Shaping a nanobody against an Aeromonas TetR family protein

The surface this nanobody covers is almost entirely helical, a patch where polar and charged side chains lie among hydrophobic ones. It belongs to a TetR family transcriptional regulator C-terminal domain-containing protein from Aeromonas. Every structure and outcome here is computed, and none rests on a binding measurement.

The target sequence, possibly one domain of the protein: MTEAIHWAGAQASEQLQRCLQADAWQGLGLFVSHWRERLTQSHFCAGCPIVAAAIEAQHEEDGEPIKEAVAQVFGHWQQLIADHLMAQGQADASARACALGIIASIEGAIVLCRAHQSSEPLDAVLACLPRLMGTAE

The starting nanobody: QVQLVESGGGLVRPGGSLRLSCAASGSTDGIFSMGWYRQAPGKQRELVARIYNDGSTLYADSVKGRFTISRDNAKNAVYLQMNSLKPEDTAVYYCNAREIGFEEIDYWGQGTQVTVSS

Predicted structure:
């Protein structure tokens, strides 16, 4: 179970890192767009496997290793996003908080896309990215 | 536990070059990435460059094209080649190593002074 979580997390991390290479702004937009396409092509049946594992861990007798693996994957994603925000000049604390908010927004939007059978929640995240990234302008 | 030892700082004239080194020792198997930060007097610590386990790199916009981060996996060491140095590069430079787990763990060196002055 935990090996599958780390493998799926590594795949998503690699995609996120590729998206971020040129610019955090455009890179996050690309990453959100990839999720939007994945959801649309699966008729909104596909969700984030990491969130699914987190939810199921609450129902398993030996859920602690699963919770730890999930936290590690999300921590890695937070670090990648925060690093790119800091490279653009944001302070460490602000970058880390914004990164966490961005992850929460994307994951929440995926849940809402499935519930509403619509890509509109991810479109909303995409439109709000400048504010989520903490730009002061 | 990971210990970081920096070296290579000093005084240099504008336009000059320096190479910073950072060696990691101890329980390094969990280190996901290593990098350099700097803090000038009166300013917040800022990212300079990071290098990740897959070899990819990240640079602050203020140093792109002038600084290069590299790693020697056999020695668990990272290097920062700093070219075309400017007075605004003057700062204490800190090596950082990061583990990713249930709680994020950062290891920091003690810092090395870089001064760019005519």
């Amino acid at each position: 179970m935990t090996e599958a979580i780390h493998w799926a997390g590594a795949q998503a991390s690699e995609q996120l890192q590729r998206c971020l290479q040129a610019d955090a702004w455009q890179g996050l937009g690309l990453f959100v767009s990839h999720w939007r396409e994945r959801l649309t092509q699966s008729h909104f049946c596909a969700g984030c496997p990491i969130v699914a594992a987190a939810i199921e861990a609450q129902h398993e007798e030996d859920g602690e290793p699963i919770k730890e693996a999930v936290a590690q994957v999300f921590g890695h994603w937070q670090q990648l996003i925060a690093d790119h925000l800091m490279a653009q000049g944001q302070a460490d604390a602000s970058a880390r908080a914004c990164a966490l908010g961005i992850i929460a927004s994307i994951e929440g939007a995926i849940v809402l896309c499935r519930a509403h059978q619509s890509s509109e929640p991810l479109d909303a995240v995409l439109a709000c990215l400048p504010r989520l990234m903490g730009t002061a302008e | 536990q990971v210990q970081l030892v920096e070296s290579g700082g000093g005084l240099v004239r504008p336009g000059g070059s320096l190479r910073l080194s950072c060696a990691a020792s101890g329980s390094t198997d969990g280190i996901f990435s290593m990098g350099w930060y700097r803090q000038a007097p009166g300013k917040q610590r800022e990212l300079v460059a990071r290098i990740y386990n897959d070899g990819s790199t990240l640079y602050a916009d203020s140093v792109k094209g002038r600084f290069t981060i590299s790693r020697d996996n056999a020695k668990n060491a990272v290097y920062l080649q700093m070219n075309s140095l400017k007075p605004e590069d003057t700062a204490v430079y800190y090596c950082n190593a990061r583990e990713i787990g249930f709680e994020e763990i950062d290891y920091w060196g003690q810092g090395t002074q870089v001064t760019v002055s005519s």

Numbering runs sequentially along each chain, not by an antibody scheme. At the outset, the binder's R50, Y52 and R98 converge on target D83, while its CDR1 and CDR3 loops cover target H76 and Q79. Each mutant is made from the running best, initially this design, and compared with it.

Problem. Binder Y59, in CDR2, only grazes target A87. What does Y59F do?

Solution. Predicted affinity is about the same, so tyrosine stays. F59 grazes A87 too, and although binder F102 loses its contact with target E68, the hydroxyl seems dispensable.

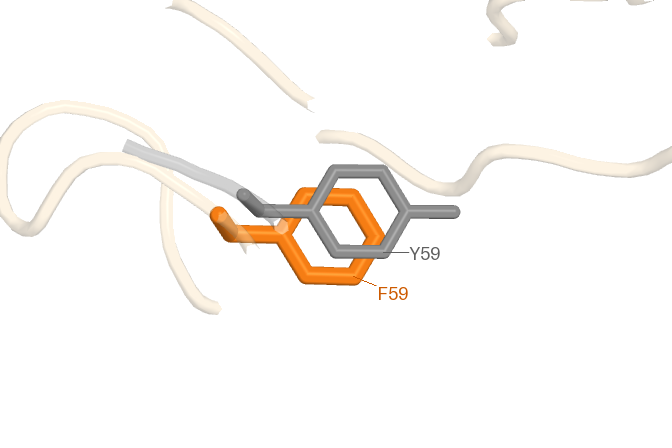
Y59F, with no target residue near enough to draw; close-ups show the old side chain gray, the new one orange and target residues blue. Dashes in these pictures mark polar contacts in a single prediction; the discussion ignores those that don't recur across predictions.

Problem. In CDR1, binder F32 rests against target H76 and Q79. How does F32D fare?

Solution. Predicted affinity is far higher, and this mutant becomes the running best. D32 hydrogen-bonds to H76, binder R98 and E104 gain hydrogen bonds to Q79, and R98 no longer sits near the positive target R96. A small polar group may suit this polar spot better than a ring.

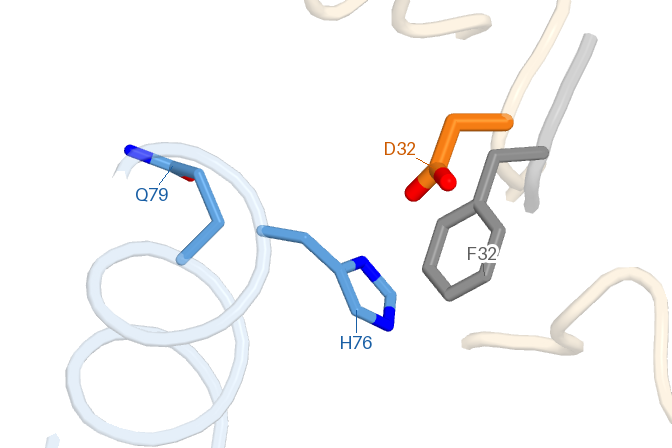
F32D beside target H76 and Q79.

Problem. Binder L58, in CDR2, lies against target D83, H84 and A87. What follows from L58K?

Solution. The mutant has far lower predicted affinity, and leucine is kept. No reliable pose emerges, so the new contacts are unknown. Partly burying a charge may cost more than the nearby aspartate repays.

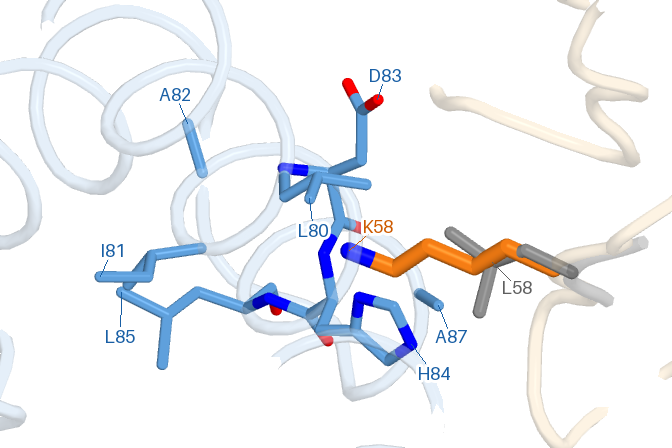
L58K laid onto the earlier pose, with target residues including L80, D83, H84 and A87.

Problem. Binder T57, also in CDR2, makes no lasting contact with the target. What about T57S?

Solution. Predicted affinity hardly moves, and threonine remains. Serine makes no lasting contact either, so the lost methyl group probably matters little.

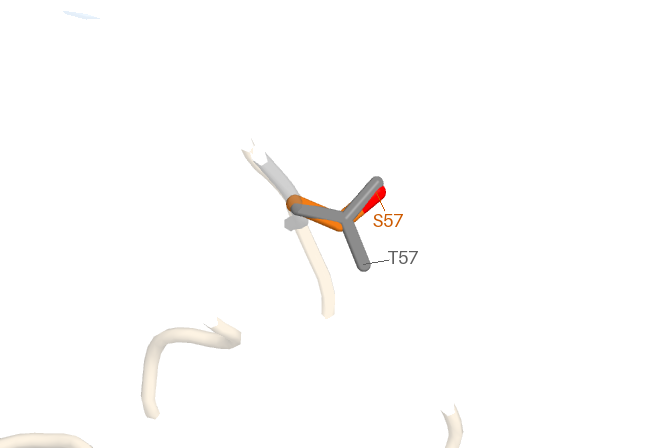
T57S, with no target residue close enough to show.

Problem. Binder T28, in CDR1, has no steady partner on the target. How does the more hydrophobic T28I compare?

Solution. The two are level in predicted affinity, and the running best stands. Isoleucine likewise finds nothing to rest against.

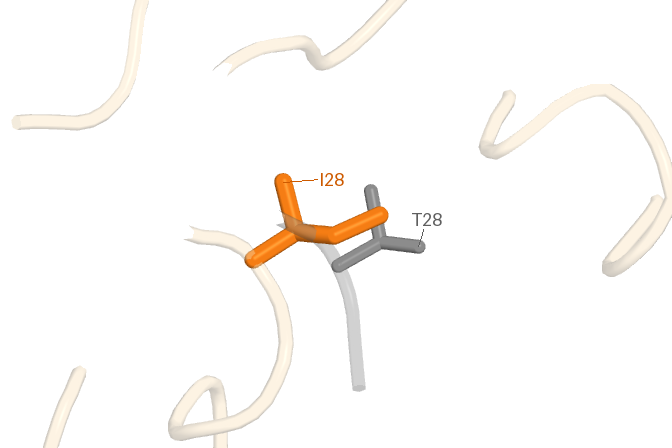
T28I, with no target residue in drawing range.

Problem. In CDR3, binder G101 brushes target A71 and Q72. What happens with G101D?

Solution. Predicted affinity is lower, so glycine stays. D101 lands near the negative target E68, and binder R98 is again close to target R96. Repulsion is a likely cause, though losing glycine's flexibility could contribute.

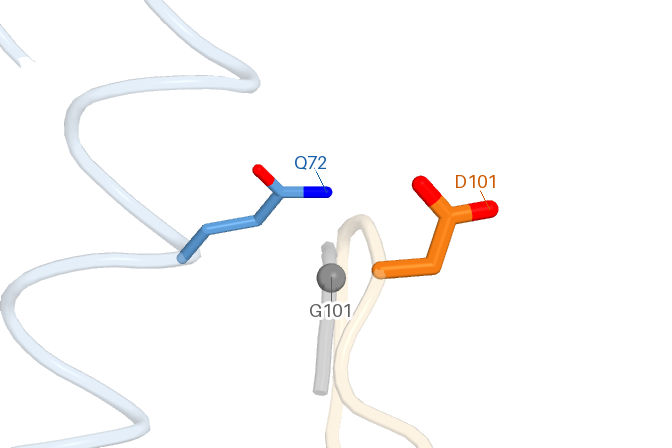
G101D beside target Q72.

Problem. Binder D32 hydrogen-bonds to target H76. What comes of lengthening it with D32E?

Solution. There is little change in predicted affinity, and D32 is retained. Glutamate only skims H76, and binder R98 loses its hydrogen bond to target Q79, which suggests that neither bond is decisive.

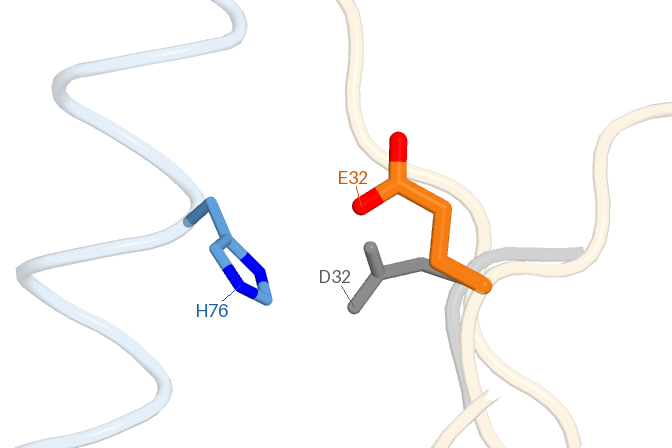
D32E beside target H76.

Problem. Binder Y52, in CDR2, leans on target L80 and hydrogen-bonds to target D83. Where does Y52K lead?

Solution. It leads to far lower predicted affinity and is set aside. The complex cannot be modelled with confidence. Lysine could in principle pair with D83, but it probably cannot replace the ring against L80.

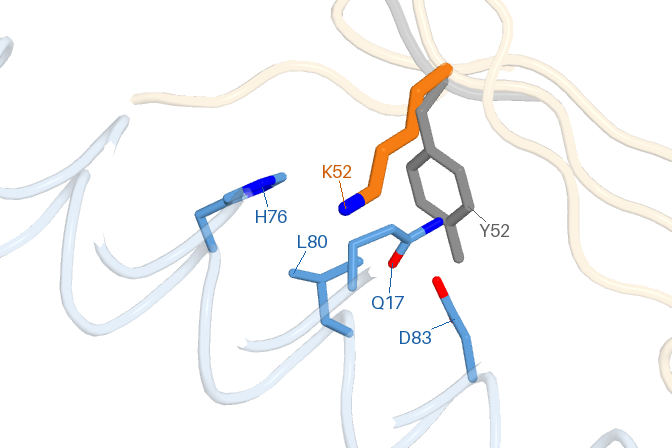
Y52K laid onto the earlier pose, with target Q17, H76, L80 and D83.

Problem. Return to binder D32 and its hydrogen bond with target H76. What if D32S removes the charge?

Solution. Predicted affinity is essentially unchanged, and aspartate stays. Serine has no steady target contact, and binder R98 sits near target R96 again. The earlier gain from F32D may therefore owe more to removing phenylalanine than to adding an acid.

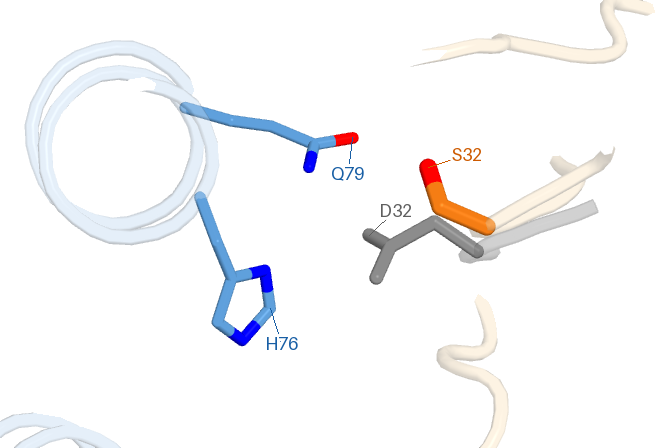
D32S beside target H76 and Q79.

Problem. Binder E104, in CDR3, forms a salt bridge with target R96 and both touches and hydrogen-bonds to target Q79. What is the effect of E104T?

Solution. Predicted affinity is higher, and T104 joins D32 in the running best. Threonine still lies against Q79 but gives up both the salt bridge and the hydrogen bond. The contacts do not explain the gain, although exposed salt bridges often contribute little because water competes for both charges.

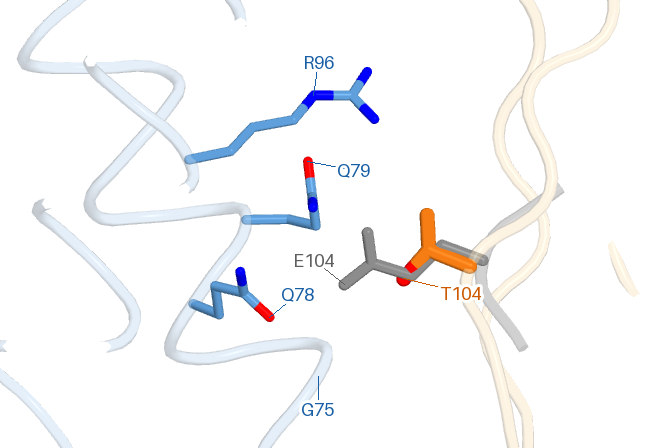
E104T with target G75, Q78, Q79 and R96.

Problem. Binder I100, in CDR3, nestles against target Q72, G75, H76 and Q79, with a backbone hydrogen bond to Q72. How does I100T do?

Solution. This replacement lowers predicted affinity and is dropped. Of those contacts, threonine keeps only the one with G75. Isoleucine's larger hydrocarbon side chain probably covers the helix around that glycine more fully.

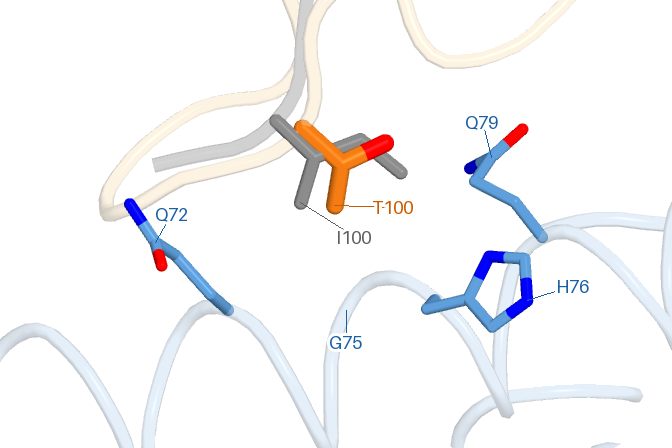
I100T with target Q72, G75, H76 and Q79.

Problem. Binder E103, in CDR3, has no stable target contact. What does reversing its charge with E103K bring?

Solution. Predicted affinity stays about level, and glutamate is kept. Lysine also has no stable partner, so this position seems to face mostly solvent.

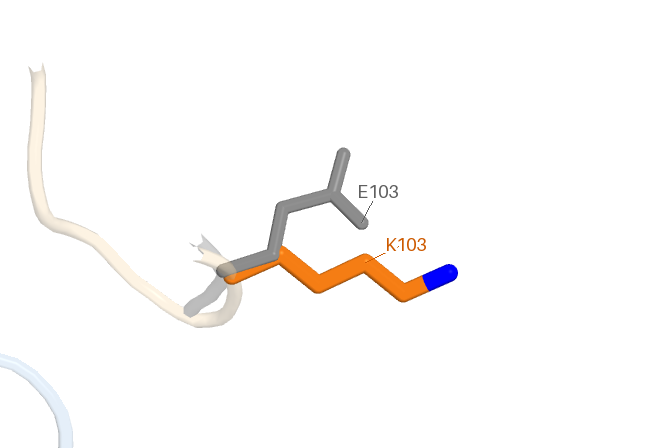
E103K, with no target residue near enough to appear.

Problem. Binder L58 still meets target D83, H84 and A87. What is the result of the aromatic replacement L58Y?

Solution. Predicted affinity is far lower, leaving the running best as it is. There is no dependable pose to inspect, but the ring may be too large for the space.

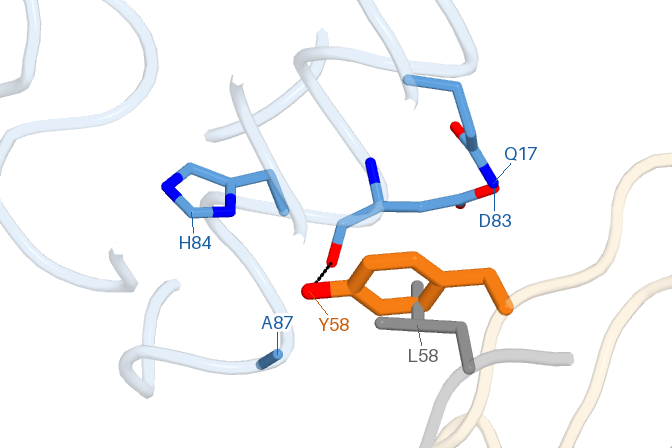
L58Y with target Q17, D83, H84 and A87.

Problem. Asparagine is close to leucine in size, but polar. How does L58N fare where binder L58 touches target D83, H84 and A87?

Solution. Far lower predicted affinity rules it out. Its pose is uncertain as well. Since bulk is an unlikely cause here, the position appears to need hydrophobic character.

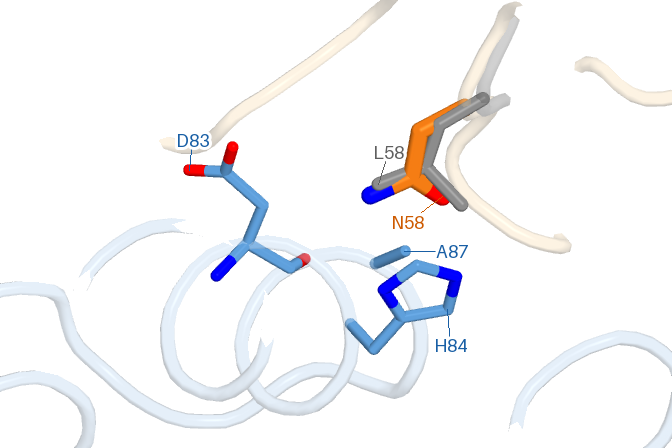
L58N laid onto the earlier pose, with target D83, H84 and A87.

Problem. What if L58V shortens the binder side chain that lies on those same target residues, D83, H84 and A87?

Solution. Predicted affinity is higher, and V58 is carried forward with D32 and T104. Valine keeps D83 and H84 but no longer reaches A87. Binder S56 now nestles against target Q17, while binder I100 loses its backbone hydrogen bond to target Q72. A compact nonpolar side chain may let CDR2 settle more comfortably, a reading that also fits lysine, tyrosine and asparagine.

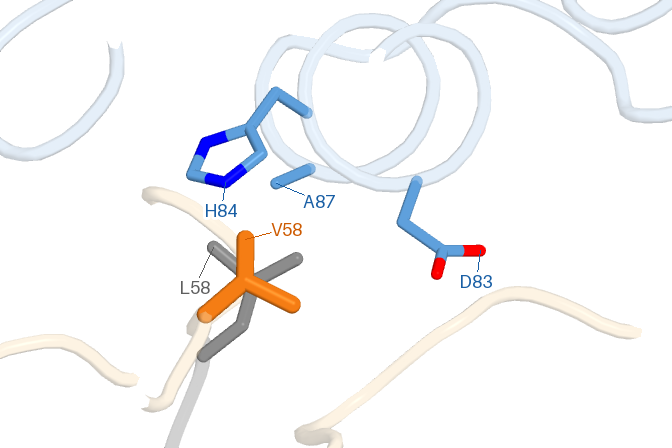
L58V with target D83, H84 and A87.

Problem. Binder Y52 continues to touch target L80 and hydrogen-bond to target D83. What does Y52P do?

Solution. Tyrosine stays, because predicted affinity is far lower with proline. No trustworthy pose results. Proline offers neither the aromatic ring nor the hydroxyl, and it may also distort the CDR2 backbone.

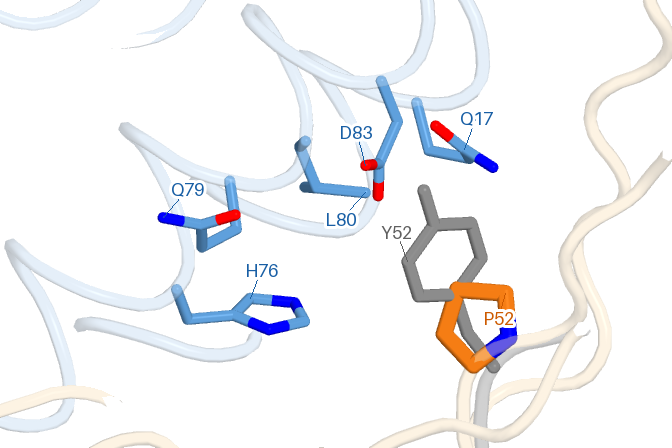
Y52P laid onto the earlier pose, with target Q17, H76, Q79, L80 and D83.

Problem. In the running best, binder D32 both presses against and hydrogen-bonds to target H76. How does D32H compare?

Solution. It comes out lower in predicted affinity, and D32 remains. Histidine keeps both interactions, but binder L47 loses contact with target A87, and binder I100 with H76. As with phenylalanine, a ring here may disturb the wider fit in a way that aspartate, glutamate and serine do not.

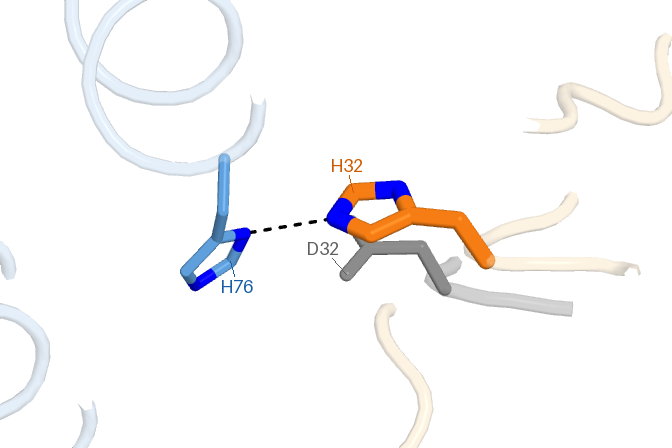
D32H beside target H76.

Problem. Y52R puts a flat, positive group where binder Y52 meets target L80 and D83. What happens?

Solution. Predicted affinity is far lower, and the replacement is not kept. The binder cannot be placed with confidence. Together with lysine and proline, this suggests that the site depends on tyrosine's ring, its hydroxyl or both.

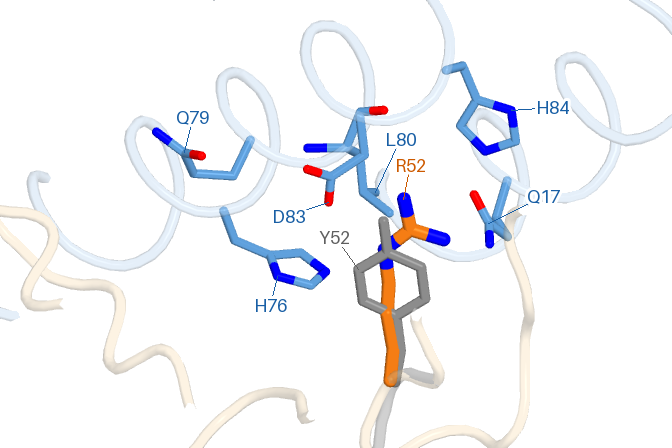
Y52R laid onto the earlier pose, with target residues including L80, D83 and H84.

The overall best carries F32D, L58V and E104T. Its predicted affinity is far higher than that of the starting design, and its interface is modelled with confidence.

Its sequence: QVQLVESGGGLVRPGGSLRLSCAASGSTDGIDSMGWYRQAPGKQRELVARIYNDGSTVYADSVKGRFTISRDNAKNAVYLQMNSLKPEDTAVYYCNAREIGFETIDYWGQGTQVTVSS

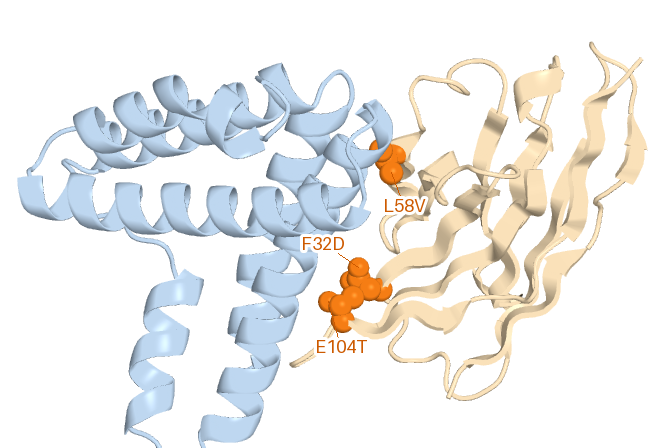
The whole final complex, with the target pale blue, the binder pale orange and the side chains that differ from the start as orange spheres.

What, then, does this target want from a binder? The modelled interface centres on target D83, which takes salt bridges from binder R50 and R98 and a hydrogen bond from binder Y52. On one side, the binder's framework residues L47 and D61 hold the helix end around target A87. On the other, binder F102 covers target K67, E68 and A71. Of these binder residues only Y52 is varied, so the case for the others rests on contacts alone.

The predictions favor tyrosine at binder position 52 against target L80, a compact hydrophobic valine at 58 against target D83 and H84, and isoleucine at 100 across the helix near target G75. At binder position 32, facing target H76, they favor a polar side chain without a ring, and at 104 they prefer threonine to glutamate despite the lost salt bridge.

They argue against a ring at binder position 32, a basic residue or proline at 52, a charged, polar or bulky residue at 58, threonine at 100, and an acid at 101 near target E68. The replacements tried at binder positions 28, 57, 59 and 103, which have little or no contact with the target, leave predicted affinity about where it is.